# Mutations at the interface between a nanobody and a FeoA-like protein

Target, a bacterial ferrous iron transporter FeoA-like domain-containing protein: MQMTMDELTVGQKGAVKAINAPKQLKRRLMDMGFTKGVGVEVVKMAPMGDPMEVSLRGYHLCLRKAEARAIELR

Starting binder, a 116-residue nanobody (VHH): QLQLVESGGGLVQAGGSLRLSCTASGSTIGMGWFRQGPGKEREFVAYINWLFDSIYYADSVKGRFTISRDNAKNTLYLQMNSLKSEDTAVYYCAAQDARDSPYLVWGKGTRVTVSS

The predicted pose of the binder on its target:
Amino acid sequence: MQMTMDELTVGQKGAVKAINAPKQLKRRLMDMGFTKGVGVEVVKMAPMGDPMEVSLRGYHLCLRKAEARAIELR
Amino acid sequence: QLQLVESGGGLVQAGGSLRLSCTASGSTIGMGWFRQGPGKEREFVAYINWLFDSIYYADSVKGRFTISRDNAKNTLYLQMNSLKSEDTAVYYCAAQDARDSPYLVWGKGTRVTVSS
């Protein structure tokens, strides 16, 4: 069983282990900075759990639950 | 697909001000500014989203730069005051498409040169 970023709650942190996604989505996530070993944090979450605001590499962006599910954590 | 067009860059003396603009061709959930100085990596400057009404600034620009948006014009602004030589960079607008897509769309950039 693997832990994925969509399983984090507000204030929880993780580190990227791998991106489990089709080539195009994987490339996009890696271009946004989701690469092996990068620290990530869920900063805010919409009431339905989608989307979330996350931080990584000193900046913030919004992330959909489906995208977060592709991000495997250590 | 989503297109971003920056403007407002130029040459300015230290202590001066500039306002950058970025117009988006479609719906976004958040927009921001990054910059790349000579021989440096691209770095975060400021970000705003209207999903959580969040605003963030890099420490190096806090108190000097203000990010804002005109929703009616679909335009993002960066008001840059008290400019320093270290603010010299190409400034890039970035946005997240409002559709179910995770990627950042980038503008072509606008050059800001701060002279002493």

The site centres on target strands carrying K44, M45, M52, E53 and the stretch from Y59 to C62. Target loops contribute A46, P51 and R64, and helices contribute R28, L29, M32 and E67. In the starting design, binder residues 47 to 56, in and around CDR2, face the strands, while framework residues F34 and F44 meet target Y59. CDR3 runs from Q96, beside target L61 and C62, to P102 and Y103, beside target R28.

Numbering is sequential along each chain and follows no antibody scheme. Each variant mutates the template, meaning the best binder so far. All structures and binding effects described here are computed predictions, not measurements.

## The central strands around target E53 and H60

With N49Y and Y56H, the binder is expected to bind much less tightly. In the template, binder N49 and Y56 both hydrogen-bond to target E53, and they rest against target C62 and H60, respectively. The variant cannot be placed reliably on the target. Tyrosine may crowd position 49, or the shorter histidine may fall short of target E53.

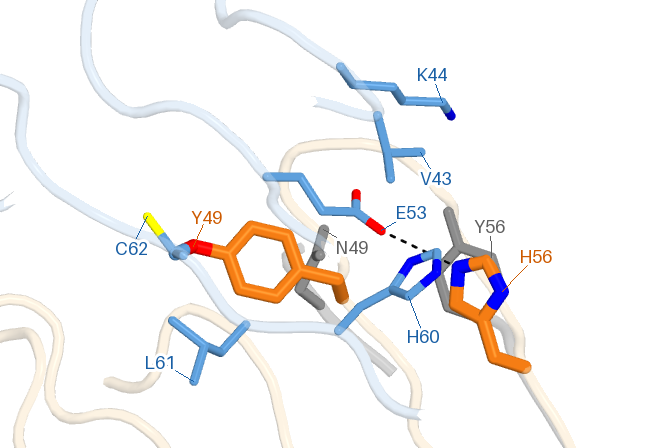
Y56H and N49Y, with old side chains in gray and new ones in orange, near target K44, E53, H60 and C62 in blue. Throughout, dashed lines are the polar contacts of just the one model drawn; some don't hold up in repeat predictions, and the text doesn't count them.

Relative to the template, Y47F, S54N, R99K and D100E make the nanobody a much poorer predicted binder. Binder F47 keeps target L61 but loses H60, and binder N54 hydrogen-bonds to target E53 but no longer to K44. Binder N49 also loses its hold on target E53 and C62. New CDR3 contacts, including a backbone hydrogen bond from E100 to target R64, apparently cannot offset these losses on the strands.

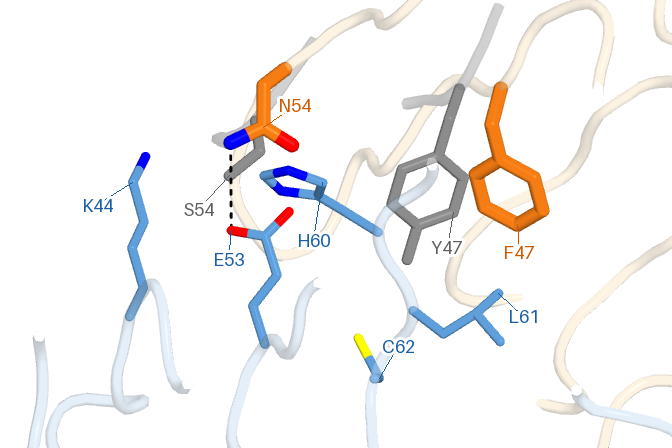
Y47F and S54N near target K44, E53, H60 and L61.

After Y47L, N49I, P102G and Y103K, the binder is predicted to bind more tightly, and this variant becomes the template. Binder I49 gives up the hydrogen bond to target E53 and lies against E53, H60 and L61, suggesting that a branched nonpolar side chain suits this surface. Binder L47 retains only target H60, G102 merely grazes the helices, and K103 stays against target R28. No single mutation can be credited with the gain.

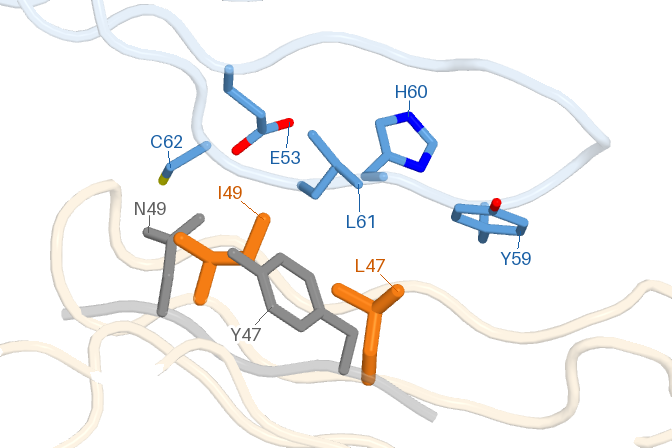
N49I and Y47L near target E53, H60, L61 and C62.

## The helical face and neighbouring strands

With Q96M, D100Y, K103E and L104I, the binder is expected to bind far less tightly, and no dependable model of the complex emerges. Methionine cannot reproduce the hydrogen bond from binder Q96 to the backbone of target C62. Tyrosine removes the template's salt bridge between binder D100 and target R28, while the remaining mutations alter side chains that meet target R28 and M32. Any of these could contribute.

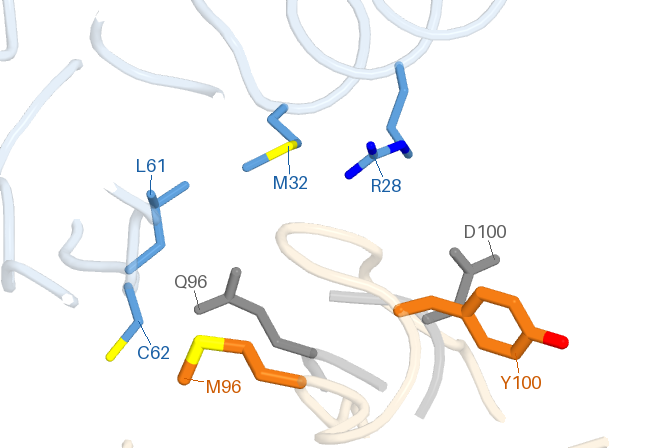
Q96M and D100Y near target R28, M32, L61 and C62.

Relative to the template, I49N, I55T, G102P and K103Y give a much poorer predicted binder. Binder N49 regains its hydrogen bond to target E53 but lacks the isoleucine's packing, and T55 makes no lasting contact. Binder P102 meets target M32 and E67, and Y103 hydrogen-bonds to target R28. These gains may be outweighed by the lost packing, the lost D100 salt bridge and a broken hydrogen bond between binder S54 and target K44.

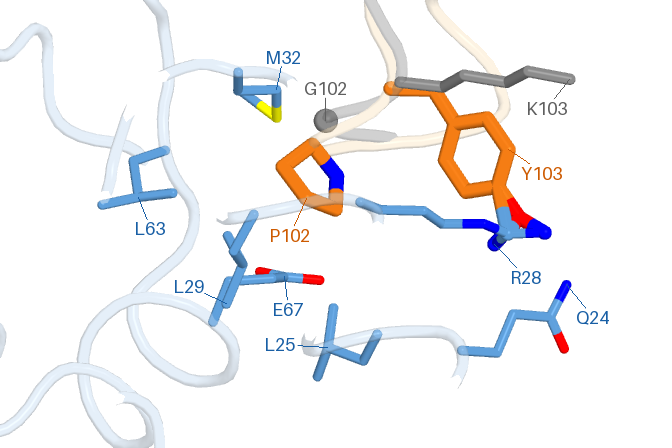
G102P and K103Y near target R28, L29, M32 and E67.

After L47P and S54D, the binder is predicted to bind much more loosely, and its position on the target becomes uncertain. In the template, binder L47 touches target H60, and binder S54 bridges target K44 and E53 with hydrogen bonds. Proline may distort the binder's strand, while aspartate could attract target K44 but be repelled by target E53.

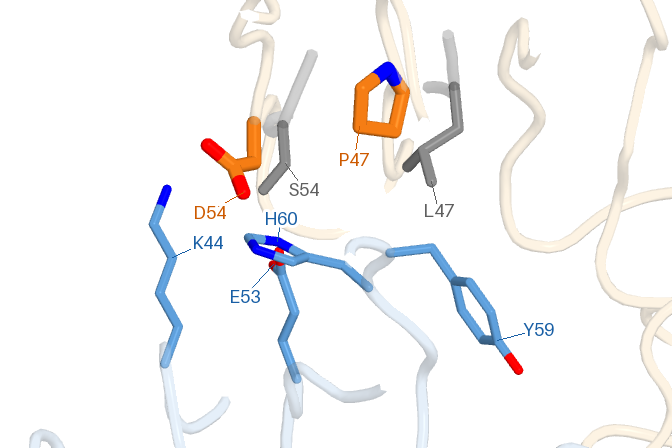
S54D and L47P near target K44, E53, Y59 and H60.

With L47Y, D53G and D100I, the binder is expected to bind more tightly, and all three mutations are carried forward. Binder Y47 contacts target L61 in place of H60. Binder I100 trades the salt bridge for packing against target R28, whose long side chain offers nonpolar surface as well as charge, and the backbone of A98 gains a hydrogen bond to target R64. Binder position 53 has no stable contact before or after, so any contribution from glycine is probably indirect.

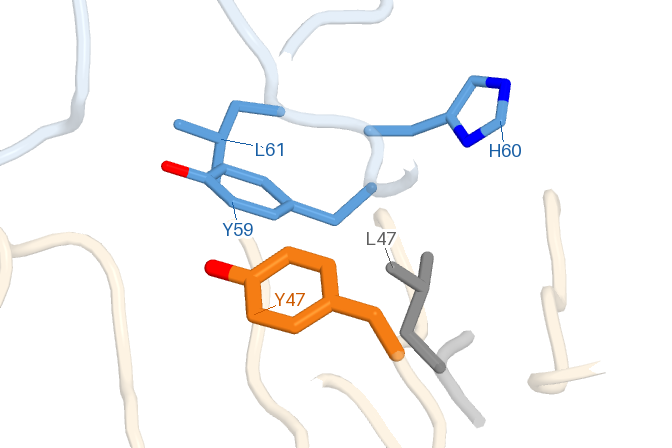
L47Y near target Y59, H60 and L61.

## The strand surface from target K44 to C62

Relative to the new template, I49N and K103Y make the nanobody a poorer predicted binder. Binder I49 spans target E53, H60, L61 and C62, whereas N49 hydrogen-bonds to target E53 and rests only against C62. Binder Y103 keeps the contact with target R28, but I100 loses it. Nearby binder residues pick up contacts with target H60 and C62, seemingly without making up the difference.

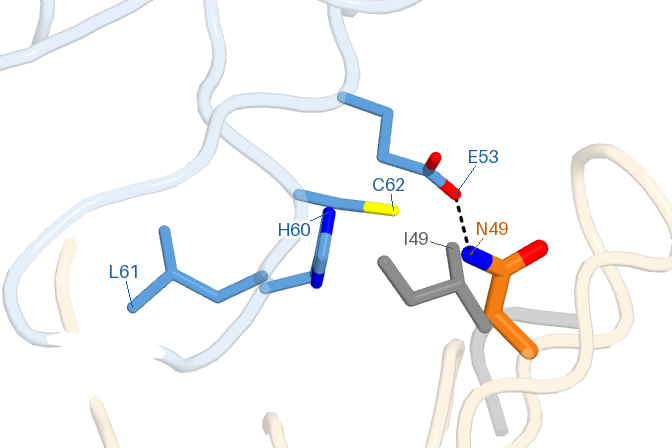
I49N near target E53, H60, L61 and C62.

After G30S, I49S, I100L and K103Y, the modelled binding is far looser. The new serines only brush the strands, and binder L100 leaves target R28, although Y103 stays there. Backbone hydrogen bonds from binder S101 to target R28 and from G102 to target E67 also disappear. An underfilled position 49 and a less well anchored CDR3 are both plausible causes.

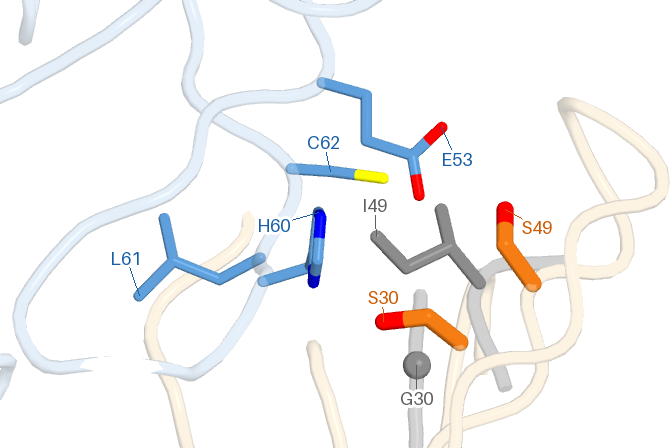
I49S and G30S near target E53, H60, L61 and C62.

With F52V and S54K, the binder is expected to bind much less tightly, and its bound arrangement is unresolved. Binder F52 ordinarily covers target K44, M45, A46, M52 and E53, a patch probably too broad for valine. Lysine at binder position 54 replaces a small bridging hydroxyl with a long, positively charged side chain that may repel target K44.

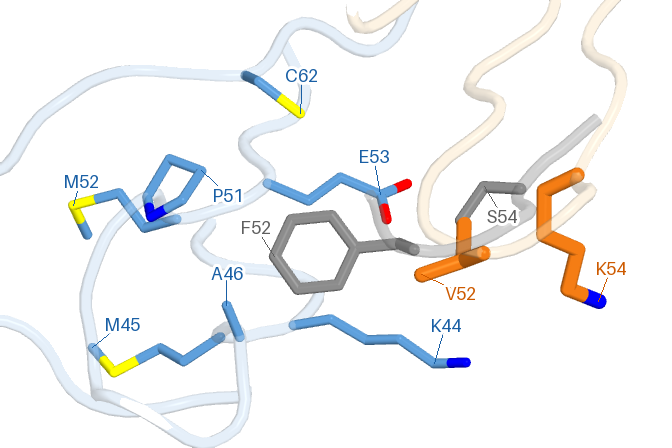
F52V and S54K near target K44, M45, A46, M52 and E53.

Relative to the template, I49N, I100Y and K103Y yield a much poorer predicted binder. Only I100Y separates this variant from the earlier I49N and K103Y pair, which fares less badly, so tyrosine at 100 appears unfavourable in this background. Binder Y100 finds no persistent partner, and the backbone hydrogen bond from S101 to target R28 is lost. The bulky ring may shift CDR3.

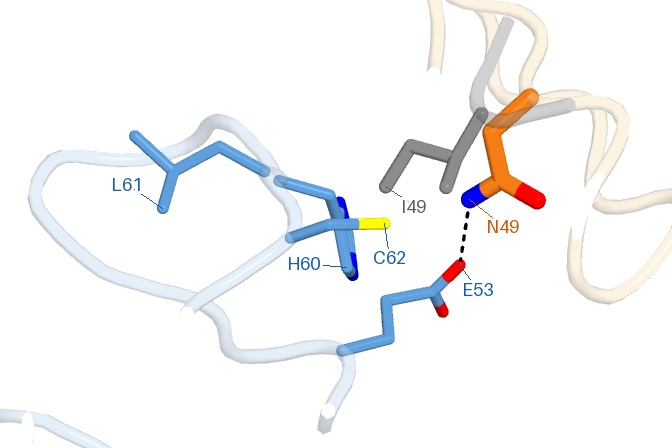
I49N beside target E53, H60, L61 and C62.

## The flanking loops and the strands between them

After L51Y, F52Y, D97G and S101N, the binder is predicted to bind much more loosely. No trustworthy model of the complex results, so only the old contacts offer clues. Binder L51 touches target P51, F52 covers the patch around target M45, and D97 skims target R64. Binder S101 hydrogen-bonds to target R28 and E67. An added hydroxyl at 52 or a disturbed CDR3 could be costly, but the individual effects cannot be separated.

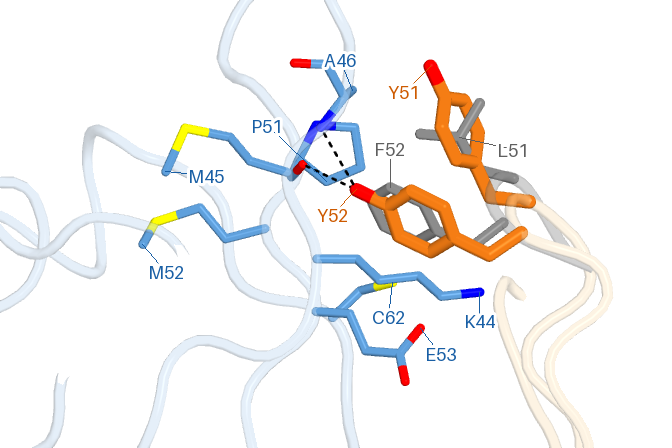
F52Y and L51Y near target M45, A46, P51 and M52.

With Y47L and Y56E, the binder is expected to bind less tightly. Binder L47 contacts target Y59 and H60 instead of L61. Binder E56 still meets target H60 but loses both the hydrogen bond and the packing with target E53, whose negative charge it shares. Since leucine at 47 appears in an earlier improvement, Y56E is the more likely cause, though it is not tested alone.

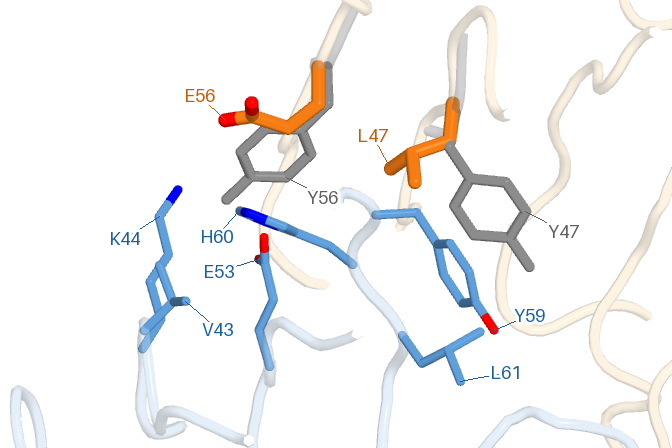
Y56E and Y47L near target E53, Y59, H60 and L61.

Relative to the template, I49V, Y56L and L104H make the nanobody a far poorer predicted binder, with no reliable placement on the target. Valine shortens the side chain that spans the central strands, and leucine cannot hydrogen-bond to target E53 as binder Y56 does. Histidine is more polar than the leucine that meets target M32. Each mutation could weaken an existing contact.

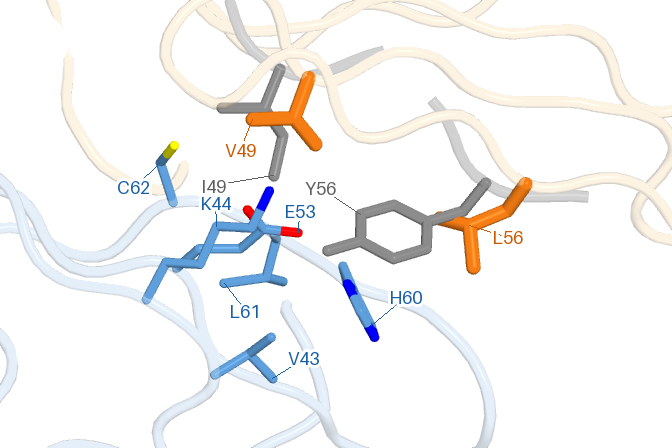
I49V and Y56L near target E53, H60, L61 and C62.

After I49N, L51I, I100Y and G102P, the computed binding is far looser. Binder I51 adds target C62, and P102 nestles against target L25, L29, M32 and E67. However, binder N49 covers less of the strands, Y100 leaves target R28, and the backbone hydrogen bonds from binder positions 98, 101 and 102 all vanish. Proline has no backbone NH to donate and restricts loop shape, which may cost more than its packing returns.

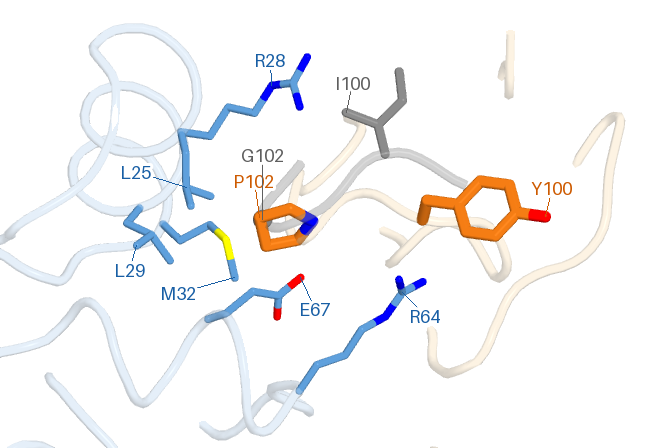
G102P and I100Y near target L25, R28, M32, R64 and E67.

With W50F and L51Y, the binder is expected to bind more tightly, and this variant becomes the template. Binder Y51 reaches target A46 as well as P51, and binder F52 also gains target P51. Aromatic rings often pack well against proline, which may explain the gain, although F50 could help indirectly despite having no stable target contact. L51Y also occurs in a variant predicted to be much poorer, suggesting that its companions there cause that loss.

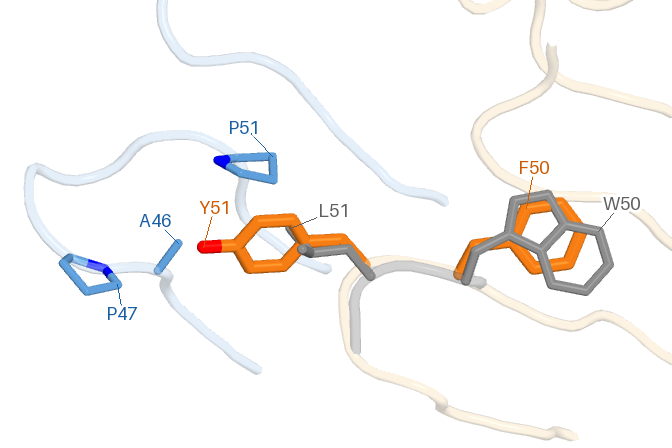
L51Y and W50F near target A46, P47 and P51.

Relative to this template, I49Y, Q96W, A98D and G102H give a much poorer predicted binder, whose binding geometry remains undefined. Large rings may overfill the space that binder I49 and Q96 occupy over target L61 and C62, and disrupt the hydrogen bond to the C62 backbone. The other mutations enlarge small binder residues whose backbones hydrogen-bond to target R64 and E67, possibly preventing that close approach.

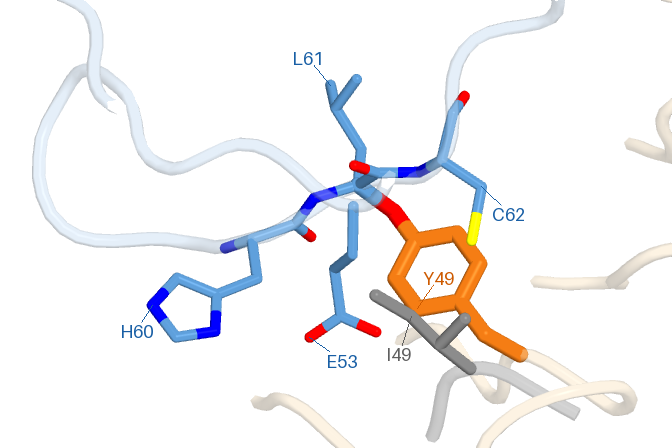
I49Y near target E53, H60, L61 and C62.

## The whole interface

The best design is the variant that adds W50F and L51Y: QLQLVESGGGLVQAGGSLRLSCTASGSTIGMGWFRQGPGKEREFVAYIIFYFGSIYYADSVKGRFTISRDNAKNTLYLQMNSLKSEDTAVYYCAAQDARISGKLVWGKGTRVTVSS

It differs from the start by N49I, W50F, L51Y, D53G, D100I, P102G and Y103K, with position 47 restored to tyrosine. It is predicted to bind far better than the starting design, and its interface is modelled with confidence.

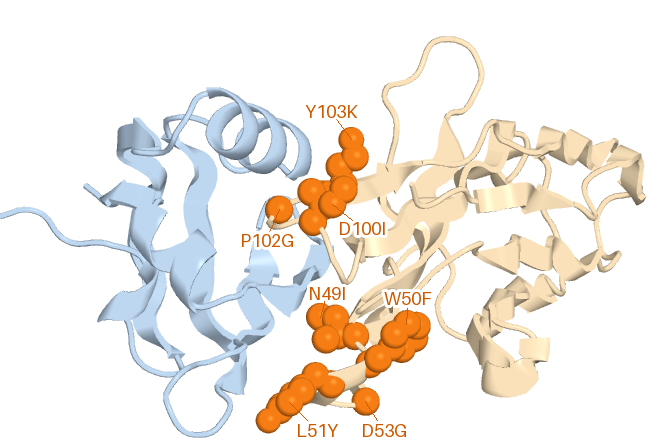
The final complex, with the target in pale blue, the binder in pale orange and side chains that differ from the start as orange spheres.

On the strands and adjoining loops, the predictions favor close packing bordered by specific hydrogen bonds. The preferred binder has a medium-sized, nonpolar isoleucine at 49 over target E53 and H60 to C62, tyrosine at 51 against target A46 and P51, and phenylalanine at 52 across the patch around target M45. It keeps the hydroxyls of S54 and Y56 for target E53, with S54 also reaching target K44, and the amide of Q96 for the target C62 backbone. Binder I29, F34, F44 and Y47 supply the surrounding packing.

Toward the helices, the predictions favor a CDR3 whose small residues, A98, S101 and G102, hydrogen-bond through their backbones to target R64, R28 and E67, respectively. Binder I100 and K103 lie against target R28, and L104 against target M32.

The predictions disfavor polar, smaller or aromatic replacements at binder position 49, charges at 54 or 56, tyrosine at 100, and mutations that disturb Q96 or the CDR3 backbone contacts. Because the mutations are made in groups, most of these preferences are inferences from combinations.